# A nanobody against a Pseudomonas response regulator domain

The starting design was a nanobody modelled against a response regulatory domain-containing protein from Pseudomonas.

Target sequence: MKPRSLDIQRQILVLEDDPRQRELLTEILTEQGLNVVAVASSDDALAHMDTRGSDTKLVIADVNVPGMLDGLAFAQLAAASWPTVPFIIISGYIDQDLAILPRRAAFLPKPWGVDDLCQLVENLLPRR

Starting nanobody: QVQLQESGGGLVQPGGSLRLSCAASGDISSVYAYGWYRQAPGHQRELVAVKAKAIPPLYTESVKGRFTISRDNARKMVYLQMNSLKPEDTAVYYCNARIRDRSGGRRRVIFYWGQGTQVTVSS

All structures and binding outcomes here are computational estimates, and none was measured. Residues are numbered sequentially along each chain, without an antibody numbering scheme.

The nanobody sat across a target loop spanning Val63 to Asp70 and the helix that follows it. Tyr32 in CDR1 hydrogen-bonded to the target's Asp70, which also formed a salt bridge with Arg98 in CDR3. Other CDR3 residues reached the loop backbone, Asp17 and Tyr93. CDR2 covered the target's Met68, Leu69 and Leu77, while framework residues lay against Gln76, Leu77 and Ile100.

## Round 1: Y32M and I110F

With Y32M and I110F, the design came out far behind the start in the prediction. Methionine lacks the hydroxyl that Tyr32 offered the target's Asp70, and phenylalanine enlarged a CDR3 residue that had only grazed the target's Tyr93. No reliable pose emerged, and neither mutation could be singled out.

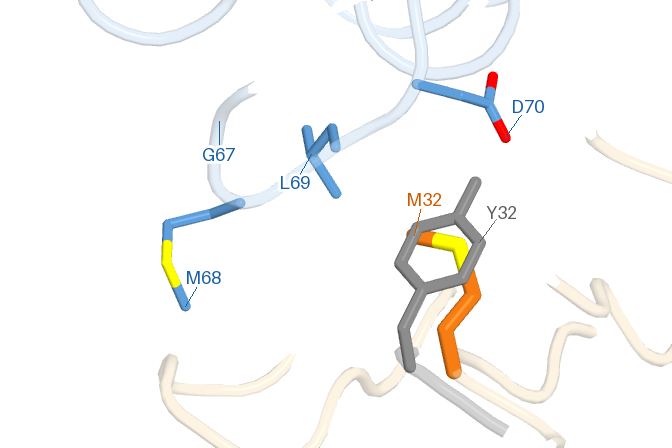
Y32M beside target residues Gly67 to Asp70, with the old side chain gray, the new one orange and the target blue. These views use one predicted model apiece and draw its polar contacts as dashes; the description keeps to bonds found in a majority of the models.

## Round 2: Y32W and R108M

Pairing Y32W with R108M left the design far behind in the prediction. Tryptophan put a larger ring where Tyr32 had met Asp70, while methionine removed the charge from a CDR3 residue resting on the target's Tyr93. The model could not place the nanobody with confidence, so the cause stayed unresolved.

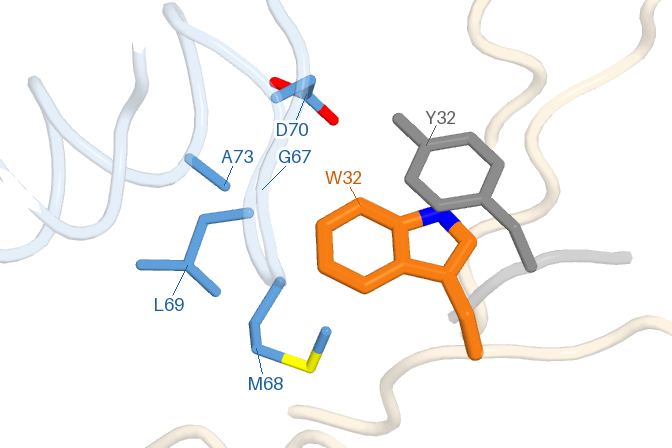
Y32W with target residues Met68, Leu69, Asp70 and Ala73.

## Round 3: Y32Q and R98G

The prediction put Y32Q with R98G far behind. Both original side chains had engaged the target's Asp70, and glycine could not replace the salt bridge. Disturbing both may have undone the anchorage there, although no dependable pose was available to show it.

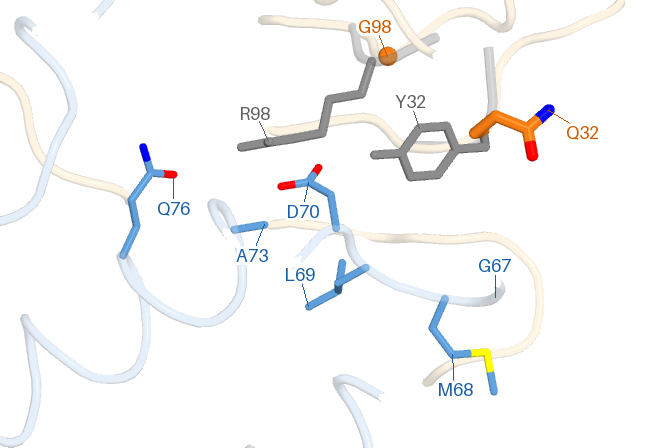
R98G and Y32Q laid onto the earlier pose, near the target's Asp70, Ala73 and Gln76.

## Round 4: R108L and V109D

R108L and V109D together fell far behind in the prediction, with no trustworthy pose. Arg108 had rested on the target's Tyr93, and Val109 on its Val63 and Asn64. An aspartate near the acidic Asp70 may have been unfavorable, but the two effects could not be separated.

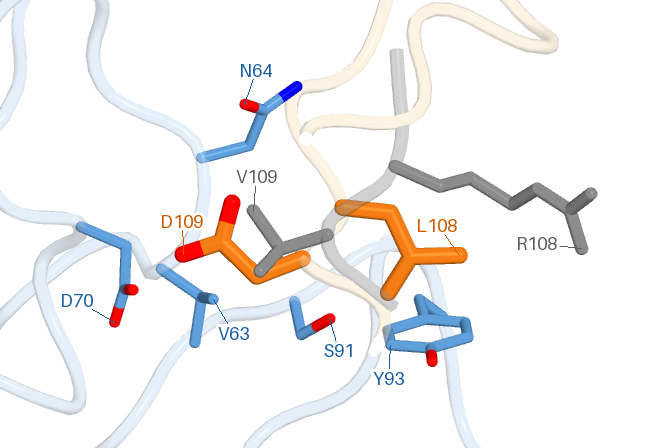
V109D and R108L laid onto the earlier pose, near the target's Val63, Asn64, Asp70 and Tyr93.

## Round 5: A33F

A33F, in CDR1, came out ahead in the prediction. Alanine had made no consistent contact, whereas phenylalanine reached the target's Leu69 and Ala73, probably covering nonpolar surface that a methyl group could not. This became the best design so far.

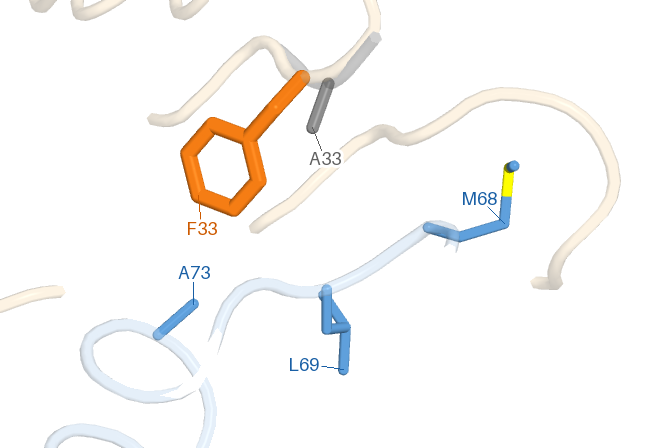
A33F with target residues Met68, Leu69 and Ala73.

## Round 6: R108S

R108S finished about level with the best design so far in the prediction and was not kept. Serine still touched the target's Tyr93, and the nanobody's Arg106 joined it there. The long, charged side chain at 108 therefore seemed dispensable.

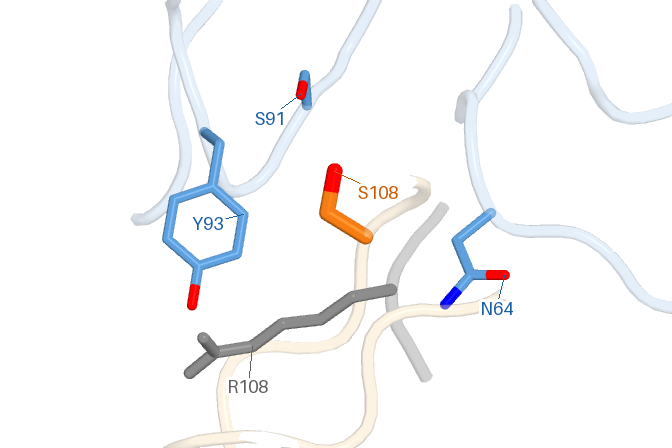
R108S with target residues Asn64, Ser91 and Tyr93.

## Round 7: V50R

The CDR2 mutation V50R landed far behind in the prediction. In the best design so far, Val50 only brushed the target's Leu69. A long, charged side chain was probably hard to accommodate beside this nonpolar patch, and the variant found no convincing pose.

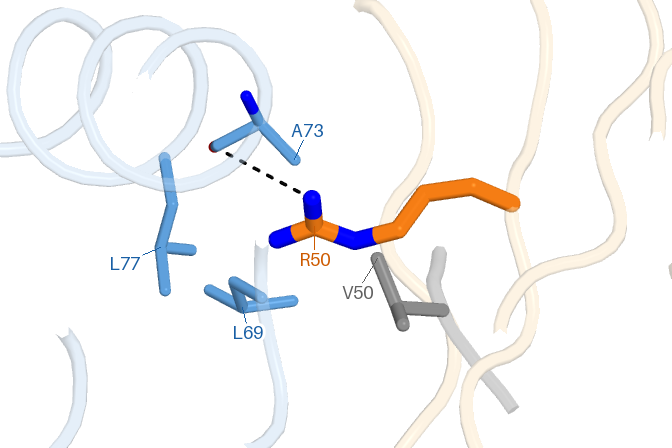
V50R with target residues Leu69, Ala73 and Leu77.

## Round 8: Y32Q

On its own, Y32Q came out behind in the prediction. Glutamine lost the hydrogen bond to Asp70 and held no stable target contact. New contacts from the nanobody's Arg100, Arg106 and Val109 apparently did not compensate. Being polar was not enough at this position.

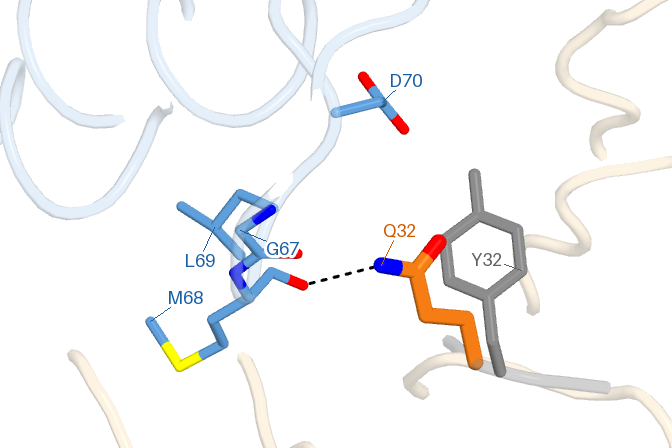
Y32Q with target residues Gly67 to Asp70.

## Round 9: F111L

F111L, in CDR3, left the prediction essentially unchanged. Phenylalanine had lain against the target's Leu72, while leucine found no regular partner and the nanobody's Val109 picked up Asp70. The ring's contact appeared to be worth little, and the mutation was not adopted.

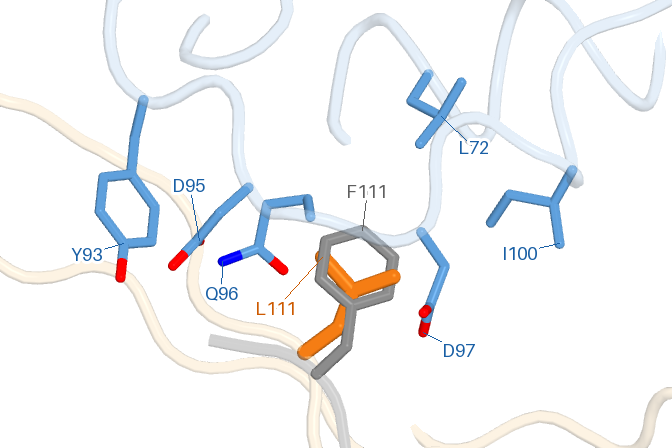
F111L with target residues Leu72, Tyr93, Asp97 and Ile100.

## Round 10: F111I

The prediction for F111I was about even with the best design so far. Isoleucine traded the target's Leu72 for Leu98 and Ala99. Position 111 seemed to tolerate several hydrophobic shapes, and phenylalanine stayed.

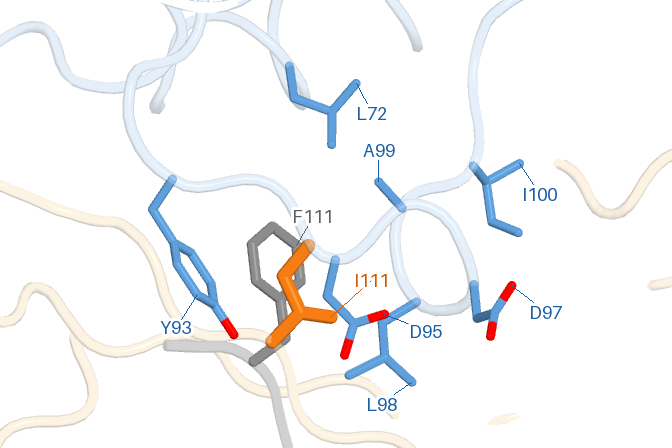
F111I with target residues Leu72, Leu98 and Ala99.

## Round 11: R98K

R98K dropped far behind in the prediction. Arg98 had both packed against the target's Asp70 and formed a salt bridge with it, but the lysine variant could not be positioned reliably. Since the charge was retained, the result suggested a need for arginine's reach or its flat guanidinium group, which can engage both oxygens of a carboxylate.

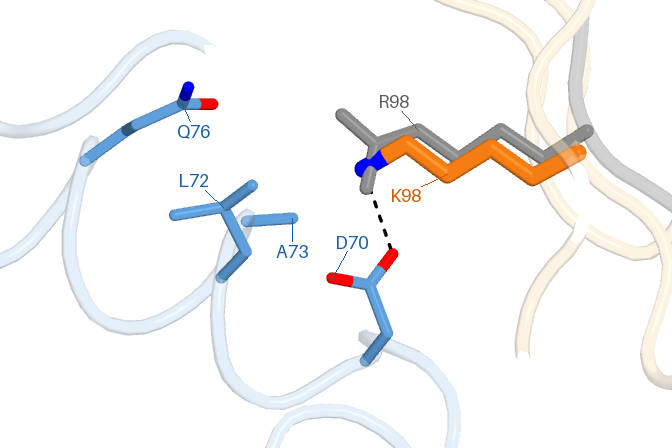
R98K with target residues Asp70, Leu72, Ala73 and Gln76.

## Round 12: R100K

With R100K, the design ended up behind in the prediction. Arginine had hydrogen-bonded to the backbone of the target's Val65 and Gly67, and lysine kept only Val65. The nanobody's Ala52 also lost touch with Met68. Arginine's spread of donors probably spanned the loop better than a single amino group.

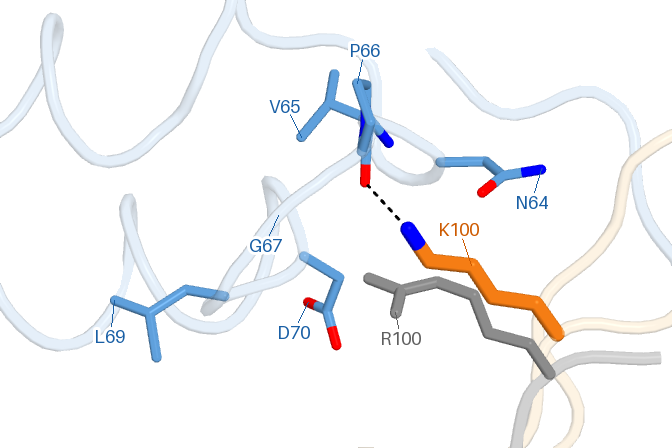
R100K with target residues Val65, Pro66 and Gly67.

## Round 13: V109F

V109F came out far behind in the prediction. Valine had touched the target's Asn64, and phenylalanine added Val63 and Asp70, while the contact between the nanobody's Ala52 and Met68 disappeared. These contacts alone did not explain so large a drop, though the ring may have crowded the loop.

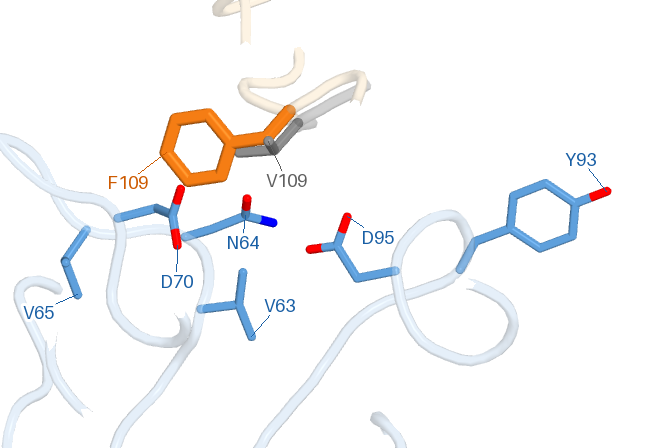
V109F with target residues Val63, Asn64 and Asp70.

## Round 14: Y32R and R107S

The combination of Y32R and R107S trailed in the prediction. Arg32 left the target's Asp70 for the backbone of Val65 and Gly67. Ser107 preserved a backbone hydrogen bond to Asn64 but gave up the packing there and the salt bridge to Asp17. Either mutation could have been responsible.

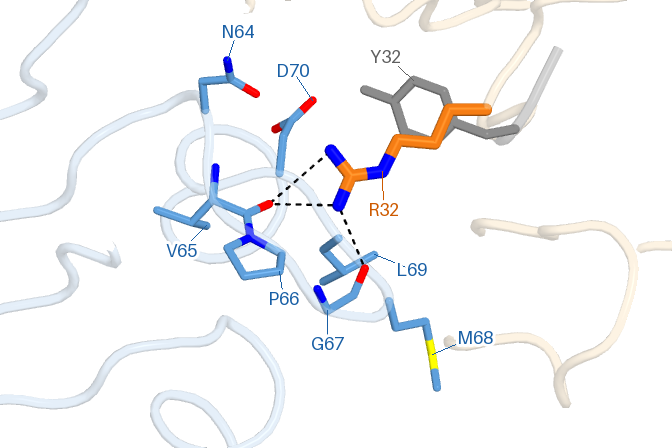
Y32R with target residues Val65, Gly67 and Asp70.

## Round 15: F33V

The prediction placed F33V behind the best design so far. Valine gave up the target's Leu69 and Ala73 and only skimmed Met68. The nanobody's Arg98 gained Ala73, while its Ala52 lost Met68. Valine was probably too short for the patch, so Phe33 remained.

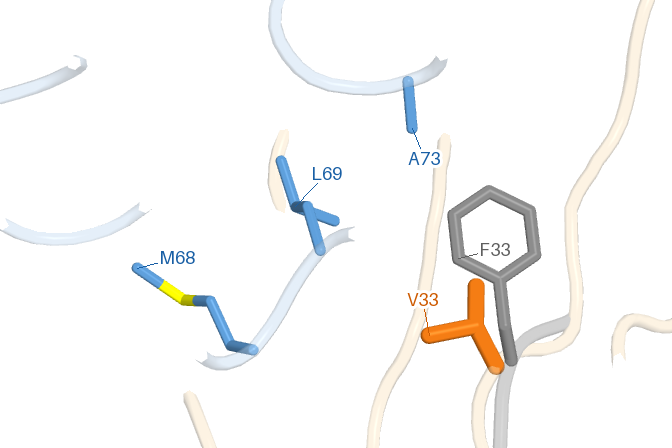
F33V with target residues Met68, Leu69 and Ala73.

## Round 16: F33L and I55R

F33L with I55R came out far ahead in the prediction. Leucine retained the target's Leu69, though not Ala73. In CDR2, Arg55 kept isoleucine's contact with Met68 and added a salt bridge to the target's Asp43, while Phe111 gained Asp97. Arginine's nonpolar stem and charged tip plausibly suited this spot, but neither mutation was tested alone. Both were carried forward.

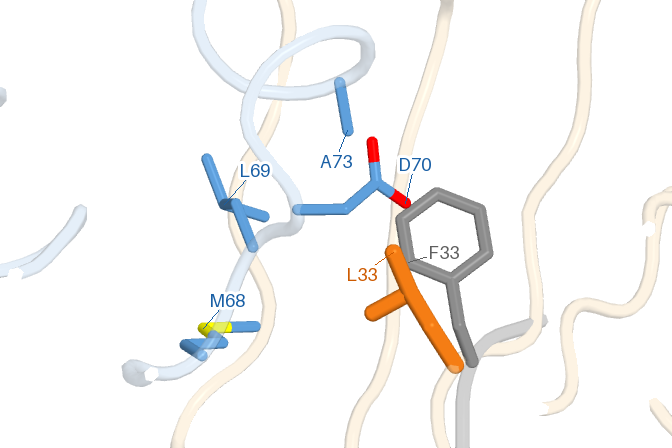
F33L with target residues Met68, Leu69 and Ala73.

## Round 17: Y32F

Y32F moved ahead of the best design so far in the prediction and was kept. Without the hydroxyl, the ring packed against the target's Asp70 instead of hydrogen-bonding to it. The nanobody's Arg100 exchanged a hydrogen bond to Asn64 for one to the Gly67 backbone, Val109 gained Asp70, and Tyr37 gained Ile100. Taken with Y32Q, this suggested that the ring mattered more than the hydrogen bond.

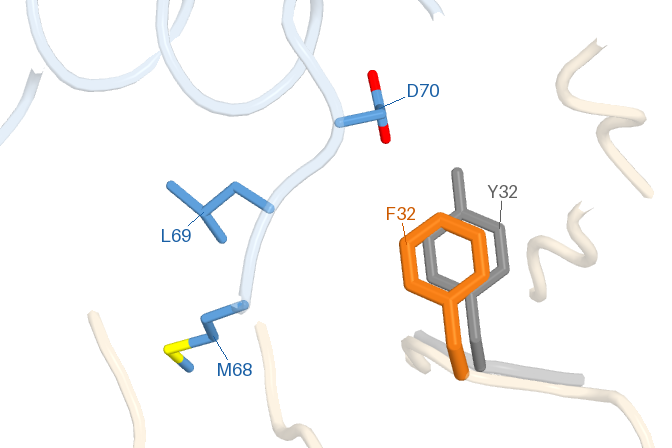
Y32F with target residues Met68, Leu69 and Asp70.

## The final design

The best design overall carried Y32F, A33L and I55R relative to the start. It came out far ahead of the start in the prediction, with a confidently modelled interface.

Final nanobody: QVQLQESGGGLVQPGGSLRLSCAASGDISSVFLYGWYRQAPGHQRELVAVKAKARPPLYTESVKGRFTISRDNARKMVYLQMNSLKPEDTAVYYCNARIRDRSGGRRRVIFYWGQGTQVTVSS

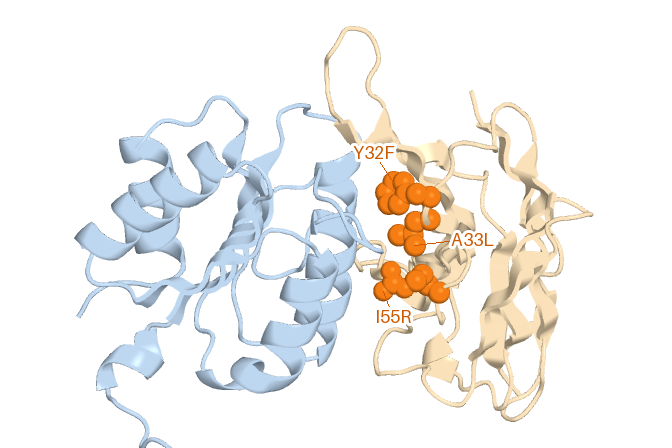
The final complex, with the target pale blue, the nanobody pale orange and the side chains at 32, 33 and 55 as orange spheres.

## What this target wants from a binder

The predictions favored arginine at nanobody positions 98 and 100, facing the target's Asp70 and the backbone of Val65 and Gly67. Beside Asp70, they preferred phenylalanine to tyrosine at 32. Position 33 appeared to need a hydrophobic side chain long enough to reach Leu69, and the best design combined leucine there with an arginine at 55 that touched Met68 and paired with Asp43.

The nanobody's Tyr37, Arg45, Leu47, Leu58 and Trp113 covered the target's Gln76, Leu77 and Ile100, but were never varied. Its Arg107 paired with Asp17 and was never changed alone. Positions 108 and 111 tolerated the single mutations tried.

The predictions argued against lysine at 98 or 100, arginine at 50, glutamine at 32 and very short side chains at 33. They also favored keeping valine at 109, where a bulky ring touched more of the target yet fared far worse.